The target is a CoA-binding protein, possibly a single domain of it.

Target sequence: MIMKFISTADSHLSSKNIAVAGVSKDLAKFGGKVFKNLKKRGYNVYPVNPKIEIFEGQKCFANIKDLPEDVELLVCVTPPSITEKLVKEAVDKGIKQIWLQPGAESQRAIELCEENEVSVLFNTCIMMNF

Starting nanobody (VHH), numbered sequentially along the chain: QVQLQESGGGLVQAGESLRLSCAASGGISSIKVMGWFRQAPGKEREFVASITARGYANYAMDFVKGRFTISRDNSKNTLYLQMNSLKPEDTAVYYCAAARNYLGLNRPEGWDYWGQGTQVTVSS

Structure prediction before any mutation:
Amino acid sequence: MIMKFISTADSHLSSKNIAVAGVSKDLAKFGGKVFKNLKKRGYNVYPVNPKIEIFEGQKCFANIKDLPEDVELLVCVTPPSITEKLVKEAVDKGIKQIWLQPGAESQRAIELCEENEVSVLFNTCIMMNF
Amino acid sequence: QVQLQESGGGLVQAGESLRLSCAASGGISSIKVMGWFRQAPGKEREFVASITARGYANYAMDFVKGRFTISRDNSKNTLYLQMNSLKPEDTAVYYCAAARNYLGLNRPEGWDYWGQGTQVTVSS
């Protein structure tokens, strides 16, 4: 009996420090909604968008490299080509949990996660997994 | 060419458990993701759960989370679905599926290979 596989969502959501890439000042878009949902739930959330300096009153990071070392989960709410670049950066930084929101999935990004033993979740919305 | 054969379906009472199995054979080296769908009478085939070769599992929303567990044994090329706390609304034909890619897997059209299905009936 192989019992080494557990619910991937449960593992990701046990994180404390989460980065959300693809936050937007347009509050109708999902990046901002995901960010606010996670903050409301008590997570420590770091916004990432190279075009934004301040998001919701806090520093917005331009890239993955500059994120604090305590980030455990990266949530991507970005177009697939951007997601692929962010995932490469996250793997290089040593982030081991990556959640690709619906619409953010890239075949190559998921392959990279599988190749580097990064726990990747896709085809599901983080806000619906609580 | 990949063949998928489900087993383990049957009639159970509400609150009981059932474990489905799906044996994969043929050109299975190309398979990236395996999963389960179900189809109740008069309804569309709906996603239940999927798992990658590395064991990263994804579940349909609230109605299966916490009650169903997907797993796979790569040495036996067998997929499992452990279904606990079964309810009459879980009554459906359950289908094993396999995909050569990762995209579009929340919909049946994203999957390349299908089993014949196994009936699960949950009586009240």
């Amino acid at each position: 009996m192989i019992m080494k596989f557990i619910s991937t969502a449960d593992s990701h959501l046990s994180s404390k420090n989460i980065a959300v890439a693809g936050v937007s000042k347009d509050l109708a878009k999902f990046g901002g909604k995901v960010f606010k949902n996670l903050k409301k739930r008590g997570y420590n959330v770091y916004p990432v968008n190279p075009k934004i300096e301040i998001f919701e009153g806090q520093k917005c990071f331009a890239n993955i490299k500059d994120l604090p070392e305590d980030v455990e989960l990266l949530v991507c709410v970005t177009p697939p080509s951007i997601t692929e670049k962010l995932v490469k950066e996250a793997v290089d930084k040593g982030i081991k949990q990556i959640w690709l929101q619906p619409g953010a999935e890239s075949q190559r990004a998921i392959e990279l996660c599988e190749e580097n033993e990064v726990s990747v979740l896709f085809n599901t919305c983080i806000m619906m997994n609580f | 060419q990949v063949q998928l054969q489900e087993s383990g379906g049957g009639l159970v009472q509400a609150g009981e458990s059932l474990r489905l199995s799906c044996a994969a054979s043929g050109g299975i080296s190309s398979i990236k993701v395996m999963g389960w769908f179900r189809q109740a009478p008069g309804k569309e085939r709906e996603f239940v759960a999927s798992i990658t070769a590395r064991g990263y599992a994804n579940y349909a929303m609230d109605f299966v989370k916490g009650r169903f567990t997907i797993s796979r044994d790569n040495s036996k090329n067998t997929l499992y679905l452990q279904m606990n706390s079964l309810k009459p609304e879980d009554t459906a034909v359950y289908y094993c599926a396999a995909a050569r890619n990762y995209l579009g897997l929340n919909r049946p059209e994203g999957w390349d290979y299908w089993g014949q299905g196994t009936q699960v009936t949950v009586s009240s």

All structures and binding outcomes here are computed, and none has been measured.

## Variant 1: G55Y and N101H

Binder G55 in CDR2 grazes target F5, and binder N101 in CDR3 grazes target Q107. As a result of the two mutations, predicted affinity is gained, and this variant becomes the working design. Y55 only brushes target T8, H101 remains marginal, and binder N58 loses a hydrogen bond to the backbone of target F122. These contacts do not explain the gain.

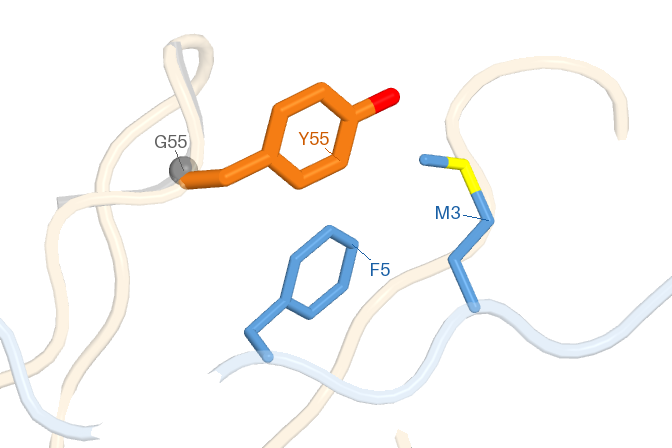
G55Y near target M3 and F5, with the old side chain gray, the new one orange and target residues blue. The close-ups each come from a single predicted structure, whose polar contacts are dashed; the text follows the consensus of the predictions, so the two can differ.

## Variant 2: R54E

Binder R54 in CDR2 rests against target E114 and E117, forming a salt bridge with E117. With R54E, the predicted hold on the target loosens sharply, and the mutation is dropped. No reliable complex is modelled, probably because a negative charge now faces acidic residues.

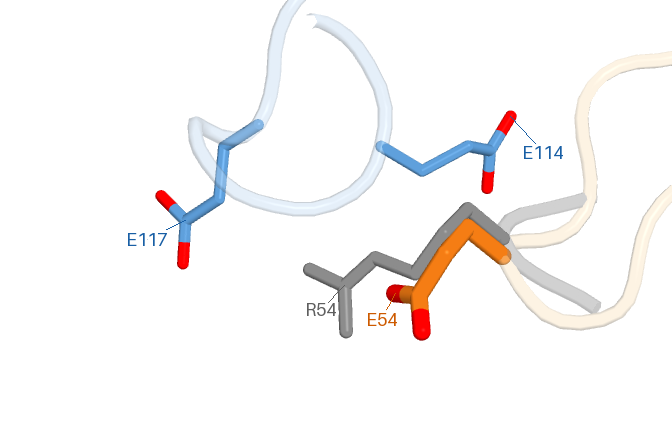
R54E with target E114 and E117.

## Variant 3: Y56T and G104T

Binder Y56 in CDR2 lies against target E114, V118 and S119, while binder G104 in CDR3 skims target N123. Built from the working design, this variant is predicted to be the weaker binder and is set aside. T56 contacts target T8 instead, T104 stays peripheral, and binder N58 regains its bond to target F122. Threonine may be too short to cover the tyrosine's patch, although neither mutation is tested alone.

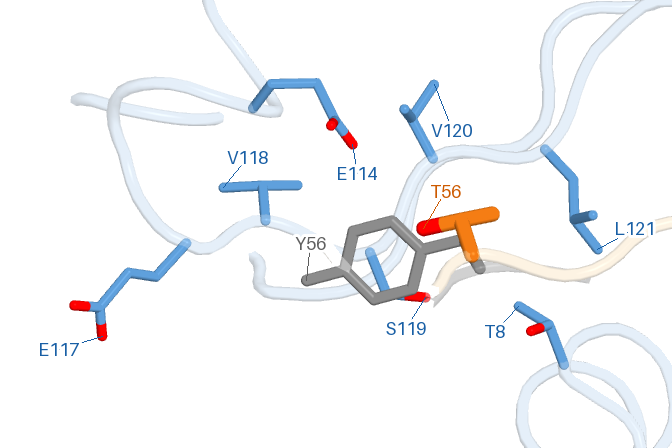
Y56T with target T8, E114 and E117 through L121.

## Variant 4: A57T and G104D

Binder A57 in CDR2 hydrogen-bonds through its backbone to target T8, and binder G104 skims target N123. As a result of these mutations, computed affinity rises, and both are carried forward. T57 keeps the backbone bond, and its hydroxyl adds bonds to the backbone and side chain of T8. D104 hardly engages the target, so the threonine is the likelier contributor, though the pairing leaves this unproven.

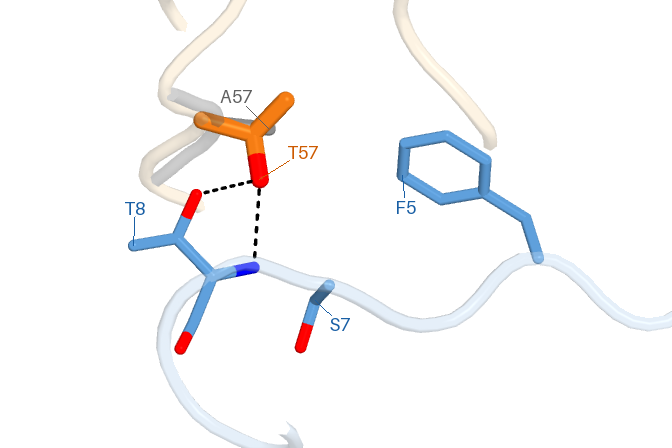
A57T with target F5, S7 and T8.

## Variant 5: Y102N and L103V

In CDR3, binder Y102 contacts target Q107, I110, E111, E114 and F122, and its backbone hydrogen-bonds to target Q107 and N123. Binder L103 sits against target E105 and Q107. With both replaced, the modelled hold becomes far looser, and the working design stands. The complex has no dependable placement, plausibly because the smaller side chains leave much of this surface uncovered.

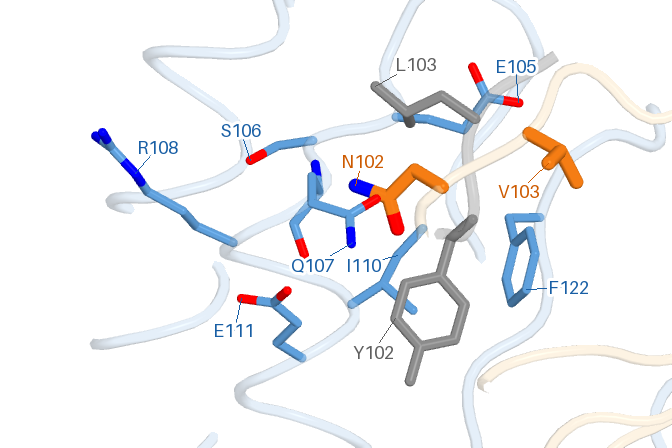
Y102N and L103V, overlaid on the earlier design's pose, with target E105 through R108, I110, E111 and F122.

## Variant 6: Y102R and N106D

Binder Y102 spans the target surface from Q107 to F122, whereas binder N106 in CDR3 only brushes target N123. Derived from the working design, the variant is predicted to bind much more weakly and is discarded. Its position on the target is uncertain. Arginine could pair with nearby glutamates but may replace a ring poorly against target I110 and F122, and N106D may also contribute.

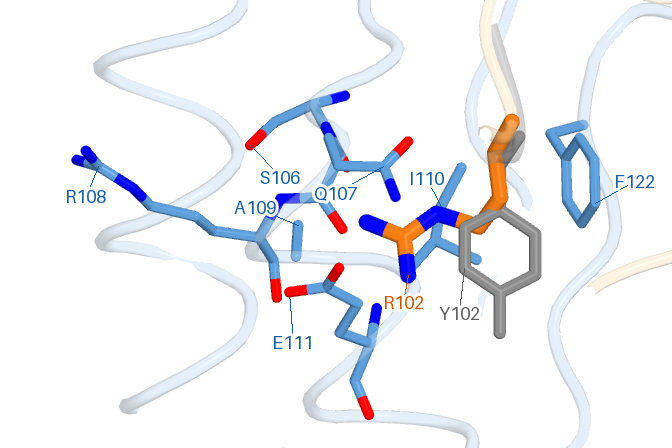
Y102R, overlaid on the earlier design's pose, with target S106 through E111 and F122.

## Variant 7: I51L and Y55G

In the working design, binder I51 in CDR2 makes no consistent target contact, and binder Y55 grazes target T8. As a result of I51L and the return to glycine, predicted affinity increases, and both are kept. L51 meets target F5, while G55 lightly touches F5 and T8. The binder framework also engages: R72 contacts target F5 and pairs backbones with target M3, and D73 hydrogen-bonds to the backbone of target M1. Together, the mutations may let the target's N-terminal segment settle closer.

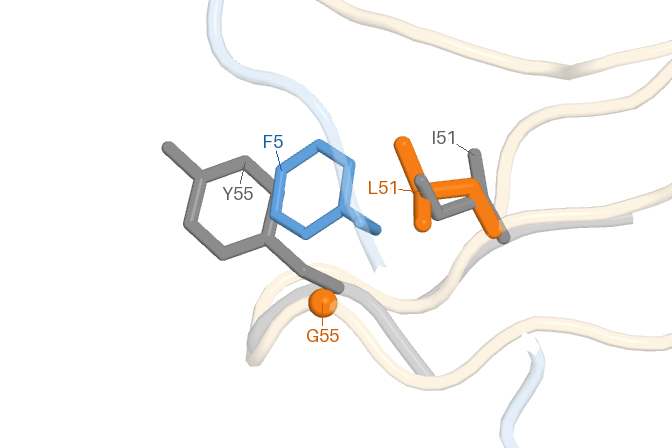
Y55G and I51L with target F5.

## Variant 8: Y102M

Binder Y102 contacts target Q107, I110, E111, E114 and F122, with a backbone hydrogen bond to Q107. With Y102M, the predicted hold weakens greatly, so tyrosine stays. No trustworthy complex emerges. Because this mutation stands alone, it suggests that a flexible hydrophobic chain cannot substitute for tyrosine's broad, hydroxyl-bearing ring.

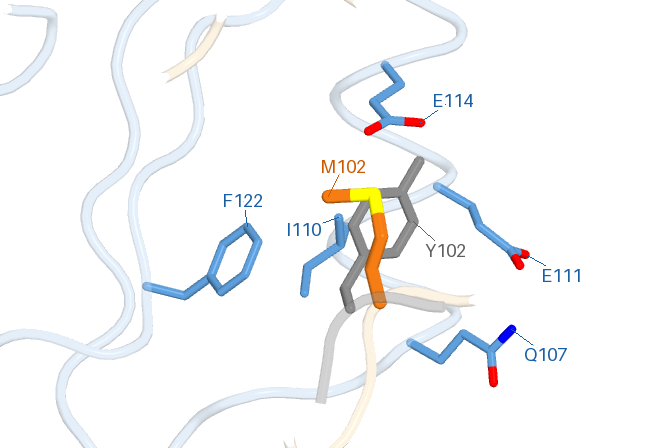
Y102M with target Q107, I110, E111, E114 and F122.

## Variant 9: T57E and N58Y

Binder T57 hydrogen-bonds with target T8. Its CDR2 neighbor N58 touches target L121 and T124 and bonds to the backbone of target F122. Made from the working design, this variant is a far weaker binder in the prediction and is not retained. The model cannot place it reliably. Losing the threonine hydroxyl, or crowding the target strand with tyrosine, could account for this.

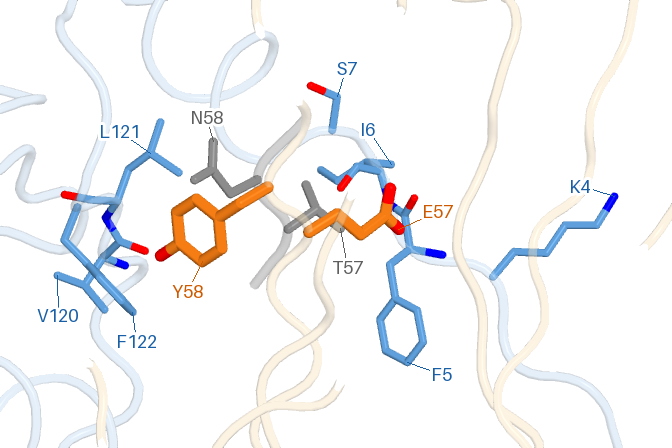
T57E and N58Y, overlaid on the earlier design's pose, with target K4 through S7 and V120 through F122.

## Variant 10: Y56F and L103R

Binder Y56 lies against target E114, V118 and S119, and binder L103 against target E105 and Q107. As a result of these mutations, much predicted affinity is lost, and neither is kept. No convincing binding geometry is found. Y56F removes only a hydroxyl, while L103R replaces a compact nonpolar group with a long charged one, but their effects cannot be separated.

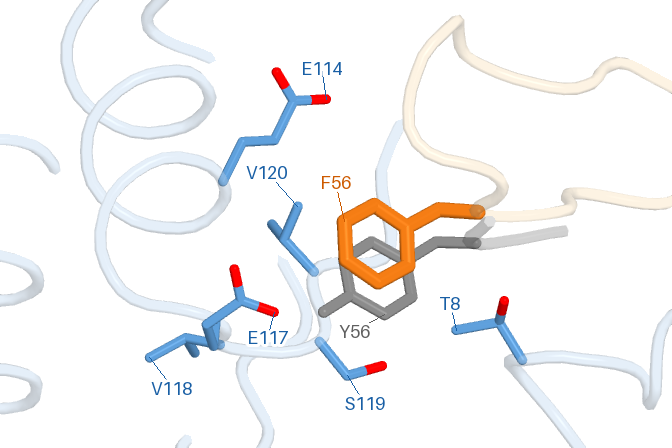
Y56F with target T8, E114 and E117 through V120.

## Variant 11: Y56L

Binder Y56 still covers target E114, V118 and S119. With Y56L, the modelled hold tightens, and this variant becomes the working design. L56 settles against target S119 and V120. Binder R54 trades a backbone bond to target E114 for a salt bridge with it and bonds to the backbone of target V118. Binder T57 gains a bond to the backbone of target I6, while binder T52 loses its bond to target E114 and its contact with target F122. Leucine seems to fit the strand while leaving its neighbors room to bond.

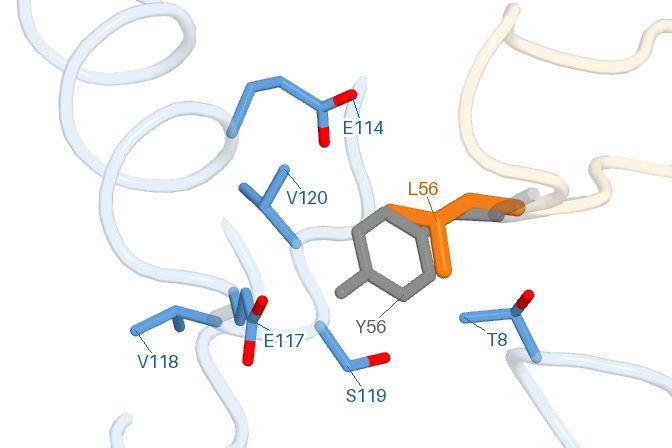
Y56L with target T8, E114 and E117 through V120.

## Variant 12: R54E and L105R

Binder R54 contacts target E117, forms a salt bridge with target E114 and bonds to the backbone of target V118. In CDR3, the backbone of binder L105 hydrogen-bonds to target N123. Built from the working design, the variant is expected to bind far more weakly and is dropped. It adopts no reliable pose. Charge repulsion at position 54 is again a likely cause, leaving the effect of L105R unknown.

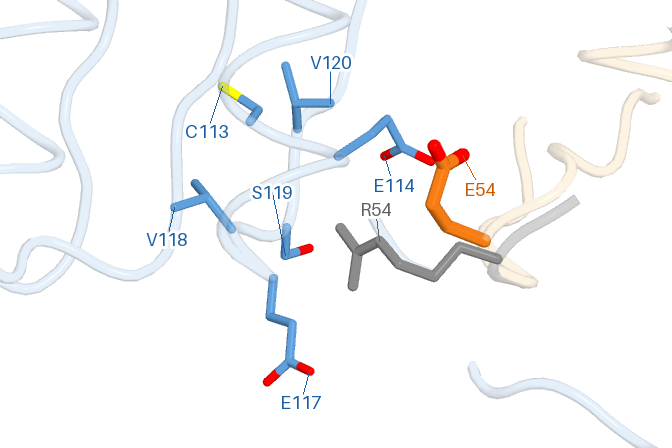
R54E, overlaid on the earlier design's pose, with target C113, E114 and E117 through V120.

## Variant 13: G55D and N106Y

Binder G55 grazes target F5, and binder N106 now rests against target N123. As a result of the two substitutions, computed affinity falls steeply, and the working design is unchanged. The modelled arrangement is too uncertain to assign contacts. Aspartate may suit the neighborhood of F5 poorly, or tyrosine may be too bulky beside N123.

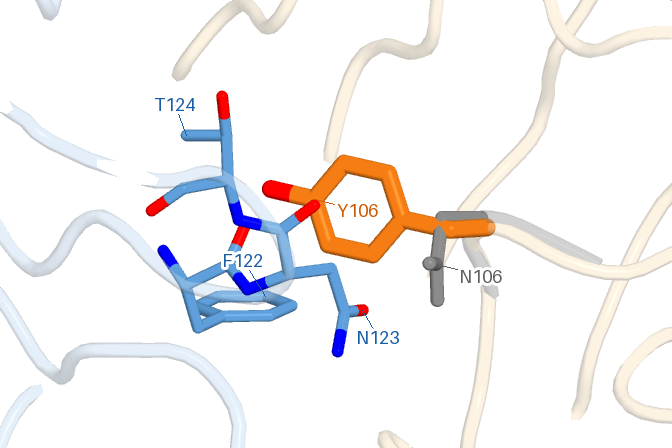
N106Y, overlaid on the earlier design's pose, with target F122, N123 and T124.

## Variant 14: L56I and T57L

Binder L56 contacts target S119 and V120, and binder T57 hydrogen-bonds with target I6 and T8. With these mutations, the predicted hold loosens markedly, and both are discarded. I56 touches target E114 and V120, while L57 makes only a backbone pairing with target S7. Binder R54 loses target E117 and V118, and binder N58 loses target L121. New bonds from binder T52 and Y102 to target E114, and from binder N106 to target N123, apparently do not compensate. The missing hydroxyl at position 57 is a plausible cause, though not an isolated one.

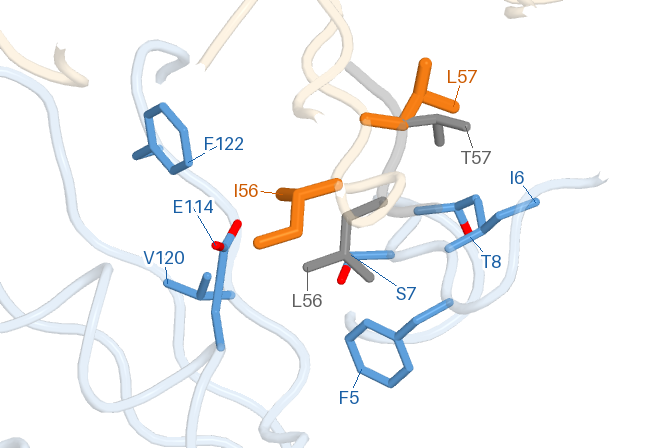
T57L and L56I with target F5 through T8, E114, V120 and F122.

## Variant 15: L103Y and D104P

Binder L103 lies along target E105, S106 and Q107, and binder D104 skims target N123. Derived from the working design, this variant is predicted to be much the weaker binder and is set aside. Y103 keeps the leucine's contacts and adds a backbone bond to Q107, while P104 makes no lasting contact. Binder Y102 shifts from target F122 toward E114, and binder L105 meets F122. Binder T57 loses its bond to target I6, and binder N58 leaves target T124. Either the ring or the rigid proline may reshape CDR3 and disturb the wider fit.

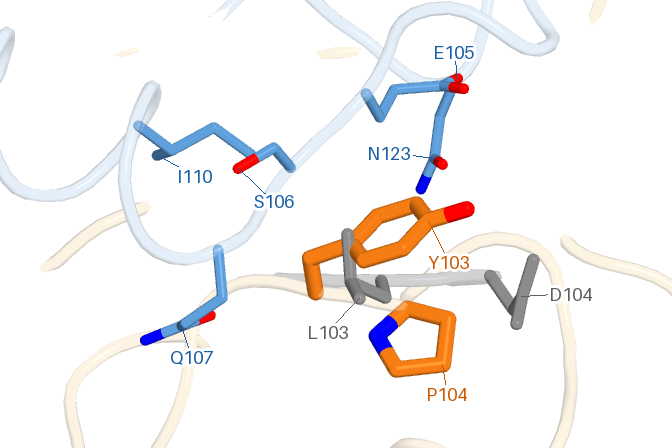
L103Y and D104P with target E105, S106, Q107, I110 and N123.

## Variant 16: G55R and L103F

Binder G55 sits at the edge of target F5, and binder L103 contacts target E105 through Q107. As a result of these mutations, predicted affinity drops substantially, and neither is carried forward. F103 keeps the same partners and R55 finds no stable one, but the binder shifts. Binder K32 and T52 engage target E111 and E114, respectively, while binder L51 leaves target F5 and binder R54 loses its E114 salt bridge and E117 contact. Added bulk at either site may displace CDR2.

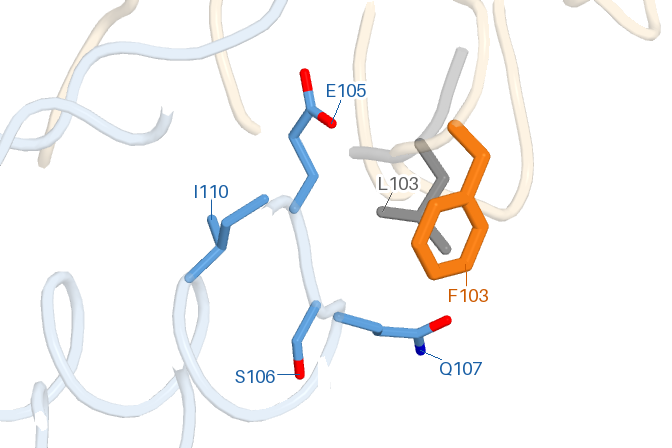
L103F with target E105, S106, Q107 and I110.

## Variant 17: T57Y and Y102D

Binder T57 bonds with target I6 and T8, while binder Y102 contacts target Q107, I110 and F122 and bonds to Q107 through its backbone. With both mutated, the computed hold is far looser, and the variant is dropped. No credible complex is obtained. The pair probably disrupts both anchors, replacing a compact hydrogen-bonding residue with a ring and a ring with an acid near target glutamates.

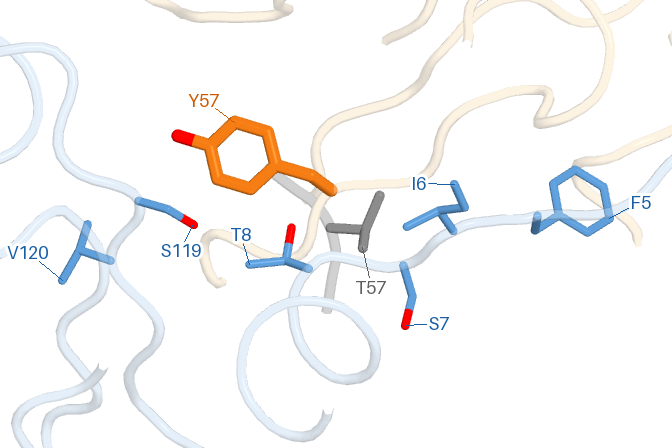
T57Y with target F5 through T8, S119 and V120.

## What the predictions favor

The best design is variant 11, which carries I51L, Y56L, A57T, N101H and G104D. It has a confidently modelled interface and is predicted to bind far better than the starting nanobody.

Final sequence: QVQLQESGGGLVQAGESLRLSCAASGGISSIKVMGWFRQAPGKEREFVASLTARGLTNYAMDFVKGRFTISRDNSKNTLYLQMNSLKPEDTAVYYCAAARHYLDLNRPEGWDYWGQGTQVTVSS

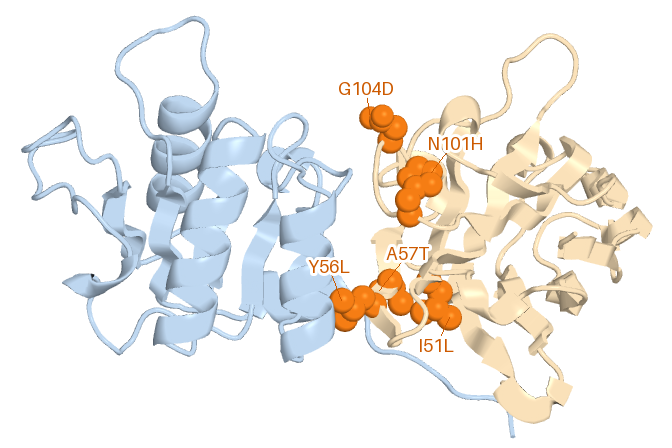
The final complex, with the target pale blue, the binder pale orange and side chains that differ from the start as orange spheres.

The predictions favor a binder anchored by both CDR2 and CDR3. Single mutations give the clearest support for a positive arginine at binder position 54 facing target E114 and E117, leucine at 56 against target S119 and V120, and tyrosine at 102 across target Q107, I110 and F122.

Paired mutations suggest a small hydroxyl-bearing threonine at binder position 57 for target I6 and T8, leucine at 51 with glycine at 55 near target F5, and leucine at 103 along target E105 through Q107. Binder N58, M61, L105 and N106 extend the interface over target L121, N123, T124, M128 and N129, and framework R72, D73 and Y80 hold the target's N-terminus. Binder H101 and D104 are retained without evidence of an individual benefit.

The predictions most clearly disfavor an acid at binder position 54 and replacement of Y102. Larger residues at 57 and aromatic or charged residues at 103 also fare poorly, although each appears only alongside another mutation.